An arginine sits next to last in the target, urease subunit gamma from Solirubrobacterales, where the starting nanobody meets it with a threonine, a tyrosine and an aspartate. The rest of the site is largely helical, mixing charged side chains with small nonpolar patches. All structures and outcomes here are model predictions, so experiments might show different effects on binding.

Target sequence: MQLTGRETERLLIFAAAELARRRMREGILLSHPDCVALASDVAMEAARAGRSYEEVQDSAAGIVGREQLLSGVAELLEQPLQVEATFGDGSRLVALRGLVRA

Starting nanobody: QVQLQESGGGLVQAGGSLRLSCAASGSISSNQPITWYRQAPGKQREWVATMWYHPDNIYASSVEGRFTLSRDNAKNTVYLQMNSLKPEDTAVYYCNLARKNKDYWGQGTQVTVSS

Computed backbone of the complex, before any changes:
Amino acid sequence: MQLTGRETERLLIFAAAELARRRMREGILLSHPDCVALASDVAMEAARAGRSYEEVQDSAAGIVGREQLLSGVAELLEQPLQVEATFGDGSRLVALRGLVRA
Amino acid sequence: QVQLQESGGGLVQAGGSLRLSCAASGSISSNQPITWYRQAPGKQREWVATMWYHPDNIYASSVEGRFTLSRDNAKNTVYLQMNSLKPEDTAVYYCNLARKNKDYWGQGTQVTVSS
């Protein structure tokens, strides 16, 4: 009936990612939190859909282009993003790299 | 090492259609995003559309409803079907394959839409 704290957090990530996608479609430049939400949503869903760890990493590579970002955001995204994702054998931390297209 | 080759560009009248191809020299996993960009003379490159595993394909609002991405995994090729073309769609179109350490770009294919 009621959502757990984890379920609530997952829905907030989804909603933030949907807003980021809307911004992308309309050419509105993305902030760092927009990119984090988008990459997290994509990776979490890929894992839930049964993809391997490596496939989940690949799903977020190049998720945004440098031209789509507010000033300074590309540099912030140089650090790997850690995302907890649910796989068939349990939850794992996934390191997402290479989020920005050159 | 992956090499990308765009093809299918040309001259078309407004309202017409073209299908662009982005062929890869190596296998393309369905998990690897493929992005189309375009660049008109004297302008910055413009994002057009991205195909990735999930969510479904995403398109710039200026092309949504007119352009459609598809892929043929057996041929390691991604397609961009462009319908209802307008003069403002005139540009060189590029495809991009991103991996965590490197981007790959094609040479581009010219699309010219006459009024």

Numbering runs sequentially along each chain, without an antibody scheme. Target residues are labelled as such, and all others belong to the binder. Each step mutates the template, meaning the best design so far.

Q: What does Thr35→Asp + Ile58→Thr + Asn96→Asp do?

A: The design ranks far lower, and no reliable pose emerges. In the template, Thr35 hydrogen-bonds to target Arg101, Asn96 grazes it, and Ile58 lies against target Arg21, Met24 and Arg25. Acids near an arginine look attractive, but the cost of burying them may outweigh the attraction.

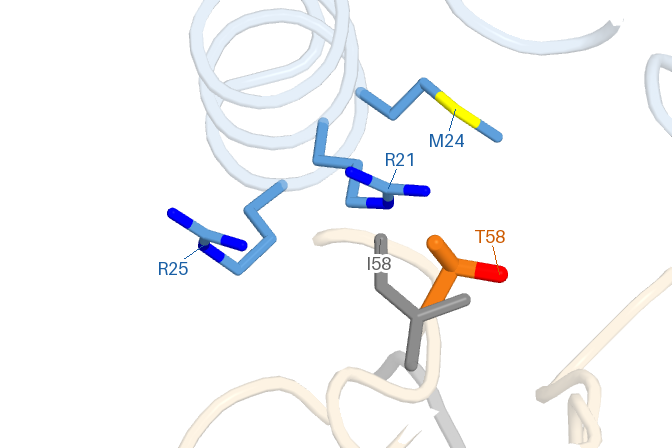
Ile58→Thr beside target Arg21, Met24 and Arg25, with the old side chain gray, the new one orange and target residues blue. Here and below, any dashes link polar atoms that lie close in one sampled model; some don't hold up in repeat predictions, and the text doesn't count them.

Q: How does Ala98→Val in CDR3 fare?

A: The modelled interaction gets stronger, and this becomes the template. Alanine hardly reaches target Ala61 and Gly62, whereas valine rests against both, plus target Gly98 and Arg101. Its extra methyl groups probably fill space left by these small residues. Pro33 and Asn101 also gain contacts, while Lys100 loses a hydrogen bond to target Gln57.

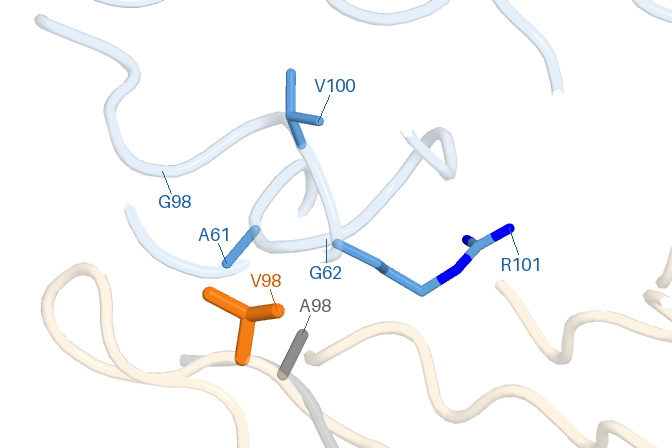
Ala98→Val with target Ala61, Gly62, Gly98 and Arg101.

Q: What follows from Ser29→Ala + Pro55→Ser + Val98→Leu + Arg99→Gly?

A: The variant is expected to be a much weaker binder, and cannot be placed with confidence. Leucine may overfill the space valine occupies, while losing the proline at target Arg21 and adding a glycine could loosen the loops. No single cause can be separated out.

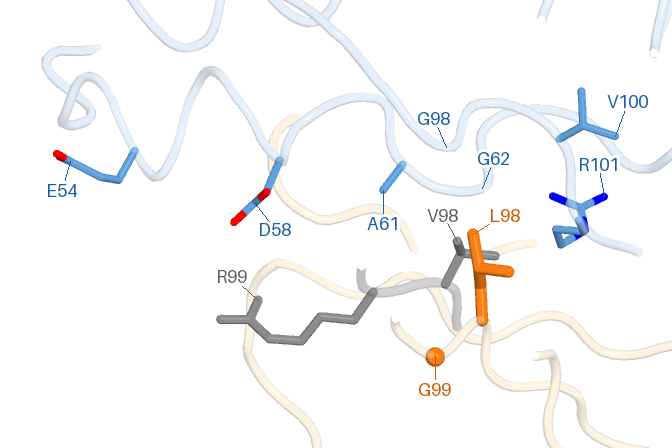
Val98→Leu + Arg99→Gly near target Glu54, Asp58, Ala61 and Gly62.

Q: And Ile58→Leu + Tyr59→Trp + Asn96→Asp?

A: This set is expected to hurt. Leu58 keeps isoleucine's partners, position 59 still only brushes target Arg25, and Asp96 touches target Arg101 without forming a salt bridge. Trp52 loses contact with target Met24, but these small differences do not clearly explain the drop.

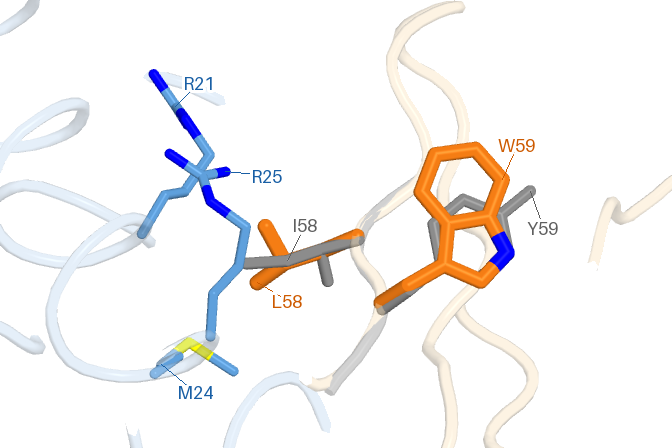
Ile58→Leu + Tyr59→Trp beside target Arg21, Met24 and Arg25.

Q: Where does Ser29→Ala + Arg99→Asp + Asn101→Tyr + Asp103→Gln rank?

A: Far lower than the template. Tyr101 trades a hydrogen bond to the target's Gly98 backbone for one to target Asp58, and Gln103 still holds the target's tail. However, Asn31 and Pro33 in CDR1 lose packing. Asp99 has no lasting contact, but its reversed charge may be unwelcome near target Glu54 and Asp58.

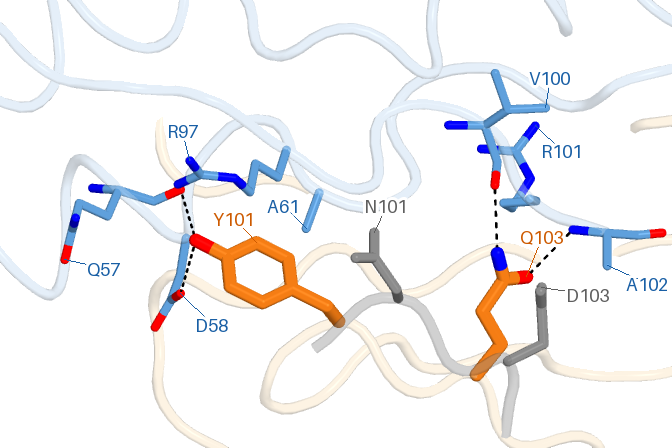
Asp103→Gln + Asn101→Tyr with target Asp58, Arg97, Arg101 and Ala102.

Q: What is the effect of Thr35→Ile + Pro55→Tyr + Tyr59→Ile?

A: The design is predicted to bind much more weakly. Ile35 still touches target Arg101 but lacks the hydroxyl to hydrogen-bond with it. Position 55 shifts from target Arg21 to target Val42 and Glu45, and Trp52 loses target Arg21 and Met24. Either the missing bond or a crowded CDR2 could contribute.

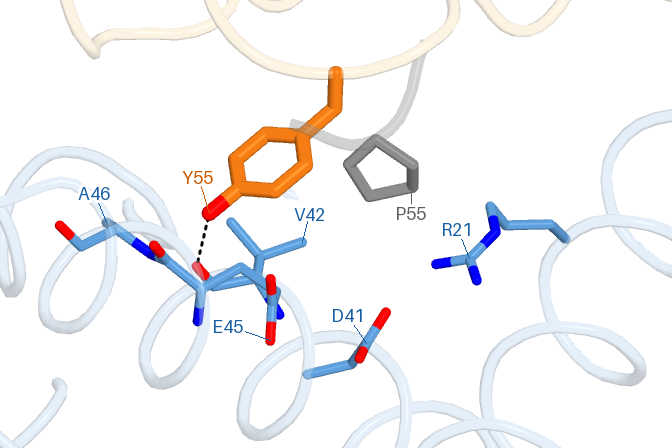
Pro55→Tyr among target Arg21, Val42 and Glu45.

Q: How about Pro33→Ser + Thr35→Arg + Thr50→Arg + Tyr53→Arg?

A: It ranks far lower, with no dependable pose. In the template, both threonines lie by target Arg101 and Tyr53 by target Arg51, so the new arginines would plausibly meet repulsion. Serine also removes the proline ring that covers target Ser59, Ala60 and Ala61.

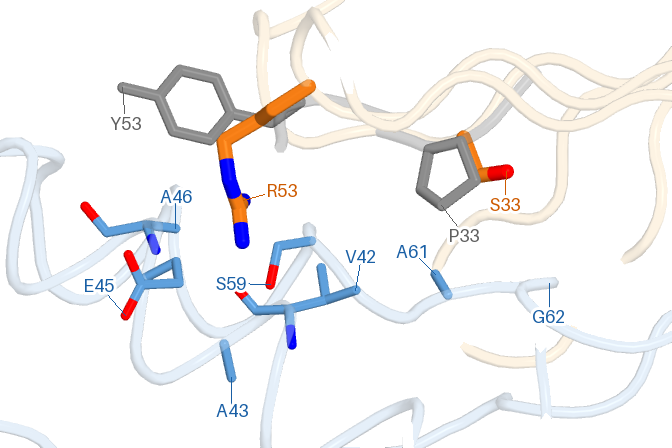
Tyr53→Arg + Pro33→Ser, laid onto the template's pose, near target Glu45, Ala46, Ser59 and Ala61.

Q: What does Asn101→Arg do alone?

A: The ranking hardly moves, and the template stays. The hydrogen bond to the target's Gly98 backbone gives way to contact with target Arg97. Arginines can stack despite their like charges, so gains and costs may cancel.

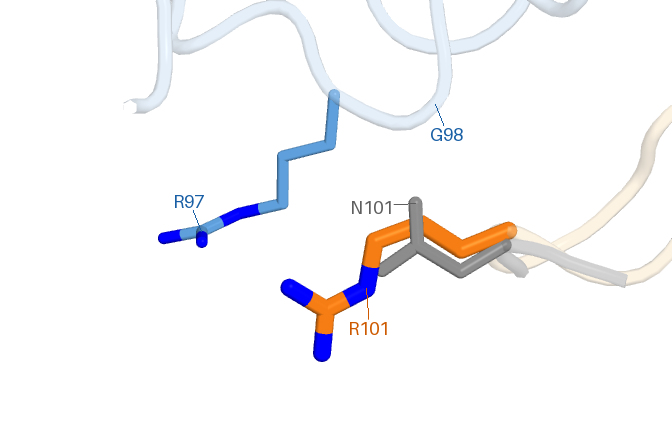
Asn101→Arg beside target Arg97 and Gly98.

Q: What happens with His54→Val in CDR2?

A: The modelled interaction stays about the same. Valine leans on target Glu45 as histidine does, suggesting that this contact needs no ring.

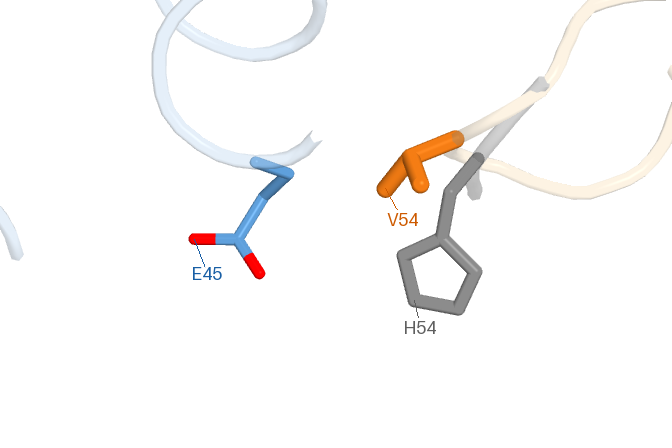
His54→Val next to target Glu45.

Q: And with Tyr53→Phe?

A: Predicted binding is essentially unchanged. Phenylalanine keeps the contacts with target Ala46, Ala49 and Arg51, so the hydroxyl appears to add little here.

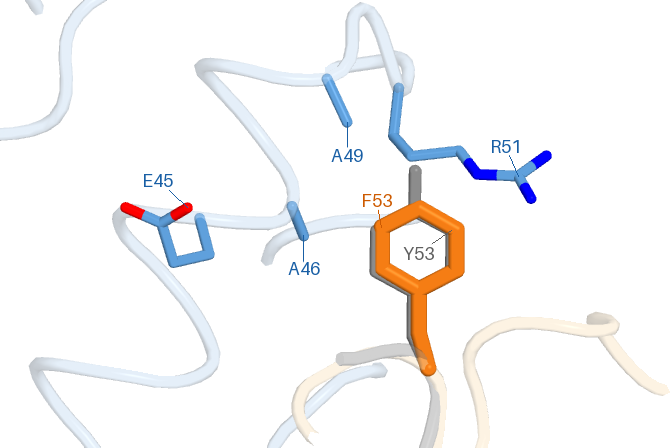
Tyr53→Phe with target Ala46, Ala49 and Arg51.

Q: How does Trp52→Tyr + Ile58→Val + Asn101→Arg + Asp103→Glu compare?

A: It is expected to be a stronger binder and becomes the template. Tyr52 gives up tryptophan's packing on target Arg21, Met24 and Leu38, but hydrogen-bonds to the backbone of target Ile63. Val58 and Glu103 keep their predecessors' partners, Arg101 meets target Arg97, and Arg99 gains a salt bridge with target Glu54. Since Asn101→Arg is neutral alone, the gain probably involves the other mutations, though none is isolated.

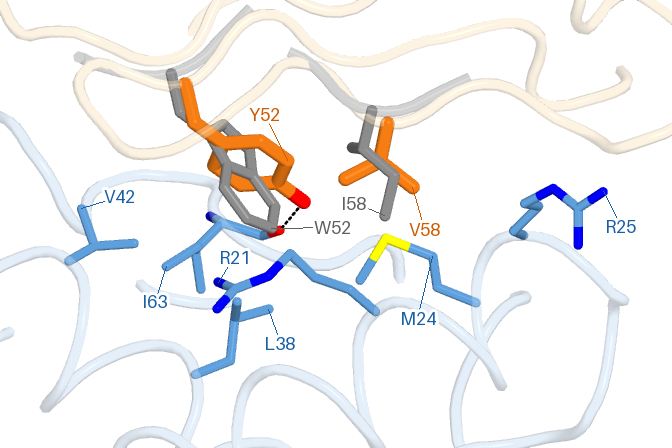
Trp52→Tyr + Ile58→Val among target Arg21, Met24, Leu38 and Ile63.

Q: What comes of Asn31→Ser + Pro33→Ile + Tyr53→Pro?

A: It ranks level with the template, which is kept. Ser31 lacks asparagine's hydrogen bonds to target Arg51 and the Glu55 backbone, and Pro53 leaves tyrosine's partners for target Val42. Ile33 reaches further, to target Gly62 and Ile63, which may compensate.

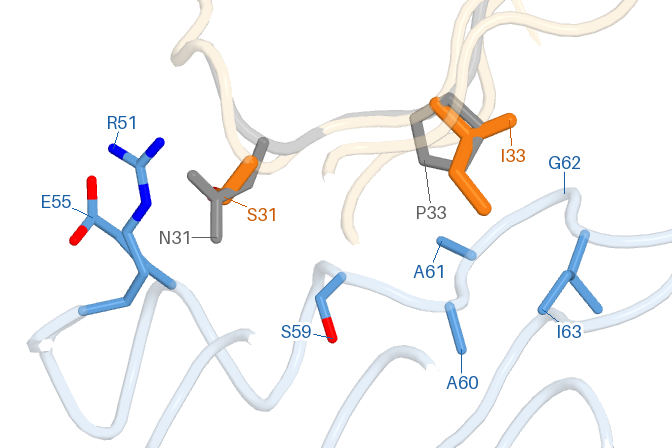
Asn31→Ser + Pro33→Ile with target Arg51, Glu55, Ser59 and Ile63.

Q: What does Asn31→Trp in CDR1 change?

A: Little, in predicted binding. Tryptophan lies against target Arg51 and Glu55 without asparagine's hydrogen bonds, and Tyr53 loses its packing. The large ring may make up for both.

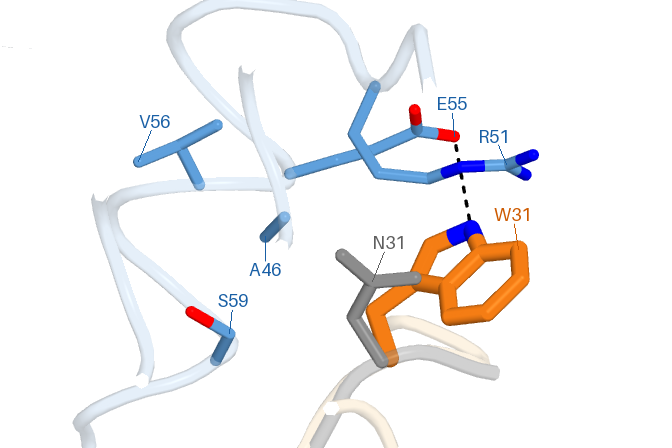
Asn31→Trp beside target Ala46, Arg51 and Glu55.

Q: How does Tyr53→Pro + Pro55→Thr + Asp56→Glu turn out?

A: It is predicted to bind more tightly and is carried forward. CDR2 rearranges: Pro53 meets target Ser59, Thr55 meets target Val42 and Glu45, and His54 takes over target Ala46 and Ala49. Asp56 has no stable partner, whereas the longer Glu56 touches target Arg21 and forms a salt bridge with target Arg25, despite nearby target Glu18. Asn31 swaps its earlier hydrogen bonds for a backbone bond to target Ser59. The added reach and refitted loop may both contribute.

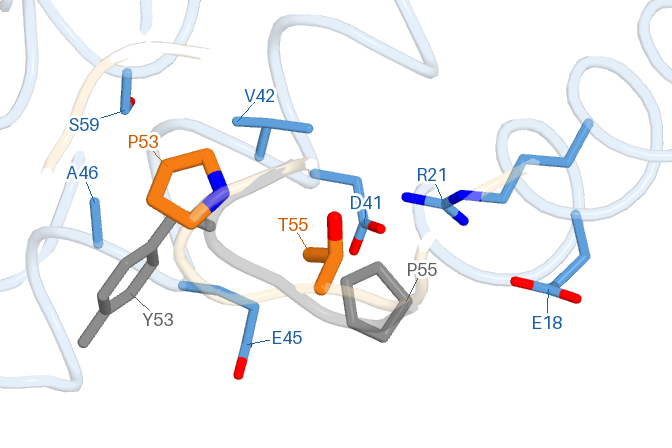
Tyr53→Pro + Pro55→Thr near target Arg21, Val42, Glu45 and Ser59.

Q: What about Glu103→Val?

A: The ranking is much the same. Valine still contacts target Arg101 and Ala102, but both Glu103's and Arg45's hydrogen bonds to the target's Ala102 backbone disappear, as does Lys100's salt bridge with target Glu54. New packing of Val98 on target Arg101 may offset this.

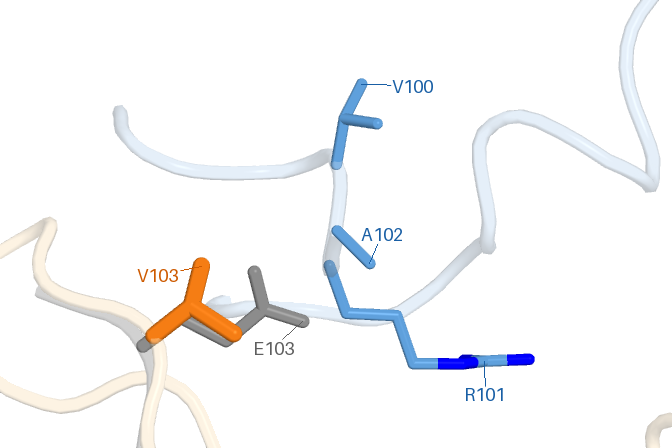
Glu103→Val beside target Val100, Arg101 and Ala102.

Q: Where does Asn31→Ser + Gln32→Thr + Pro33→Ile + His54→Val land?

A: About even with the template, which stays. Ser31 hydrogen-bonds to target Arg51 and Ile33 reaches target Ile63, while Thr32 loses target Asp58 and Val54 loses target Arg51. Tyr52's hydrogen bond also goes, so the exchanges seem to balance.

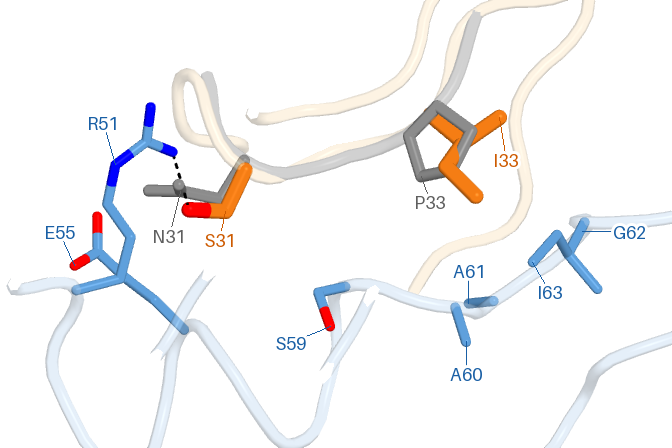
Pro33→Ile + Asn31→Ser with target Arg51, Glu55, Ser59 and Ile63.

Q: What does His54→Gln do?

A: The modelled interaction holds steady. Glutamine keeps target Glu45, Ala46 and Ala49 but loses target Arg51, to which Asn31 hydrogen-bonds again. The position appears to accept varied chemistry.

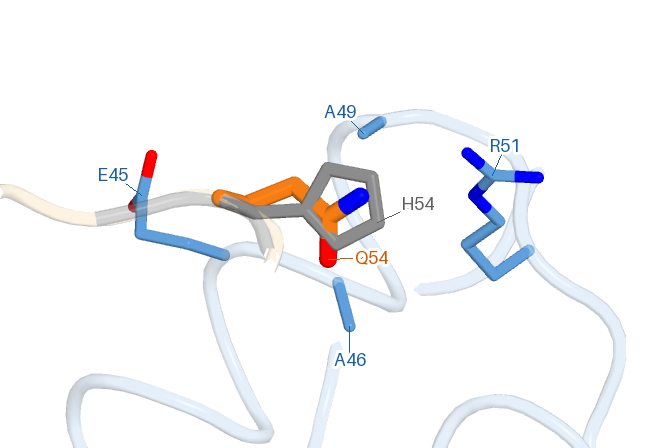
His54→Gln with target Glu45, Ala46, Ala49 and Arg51.

The best design overall carries Trp52→Tyr + Tyr53→Pro + Pro55→Thr + Asp56→Glu + Ile58→Val + Ala98→Val + Asn101→Arg + Asp103→Glu. It ranks far higher than the start, with a confidently predicted interface.

Final nanobody: QVQLQESGGGLVQAGGSLRLSCAASGSISSNQPITWYRQAPGKQREWVATMYPHTENVYASSVEGRFTLSRDNAKNTVYLQMNSLKPEDTAVYYCNLVRKRKEYWGQGTQVTVSS

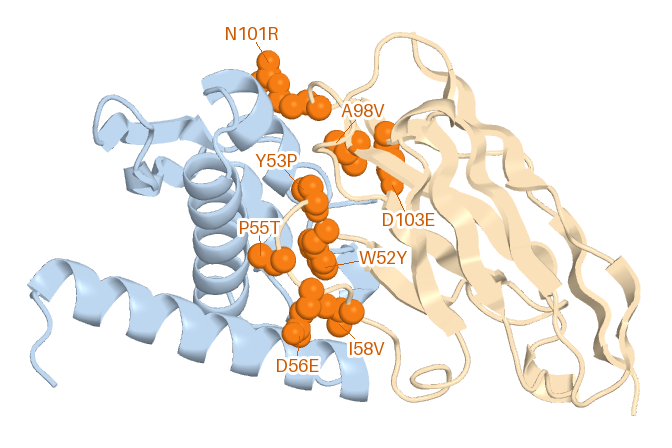
The final complex, with the target pale blue, the binder pale orange and side chains that differ from the start as orange spheres.

What this target wants, according to the predictions, is hydrogen-bonding partners for its Arg101, supplied by Thr35 and Tyr37, and a compact nonpolar side chain against its Ala61 and Gly62. Val98 fills that role and is the only gain shown in isolation. Framework Trp47 on target Met24 and Ser61 on target Arg25 also carry the interface, though neither is varied.

In combination, the predictions favor Tyr52 at the target's Ile63 backbone, Val58 on target Met24, and a CDR2 with Pro53, Thr55 and Glu56. Charges in the best design complement the target: Glu56 and Glu64 pair with target Arg25, Arg99 with target Asp58, and Lys100 with target Glu54. Positions 31, 54, 101 and 103 tolerate quite different side chains.

The predictions disfavor designs that replace Thr35 or Arg99, put aspartate at 96 or leucine at 98, or crowd arginines against target Arg51 and Arg101. Each of these appears only alongside other mutations, so the individual warnings remain inferences.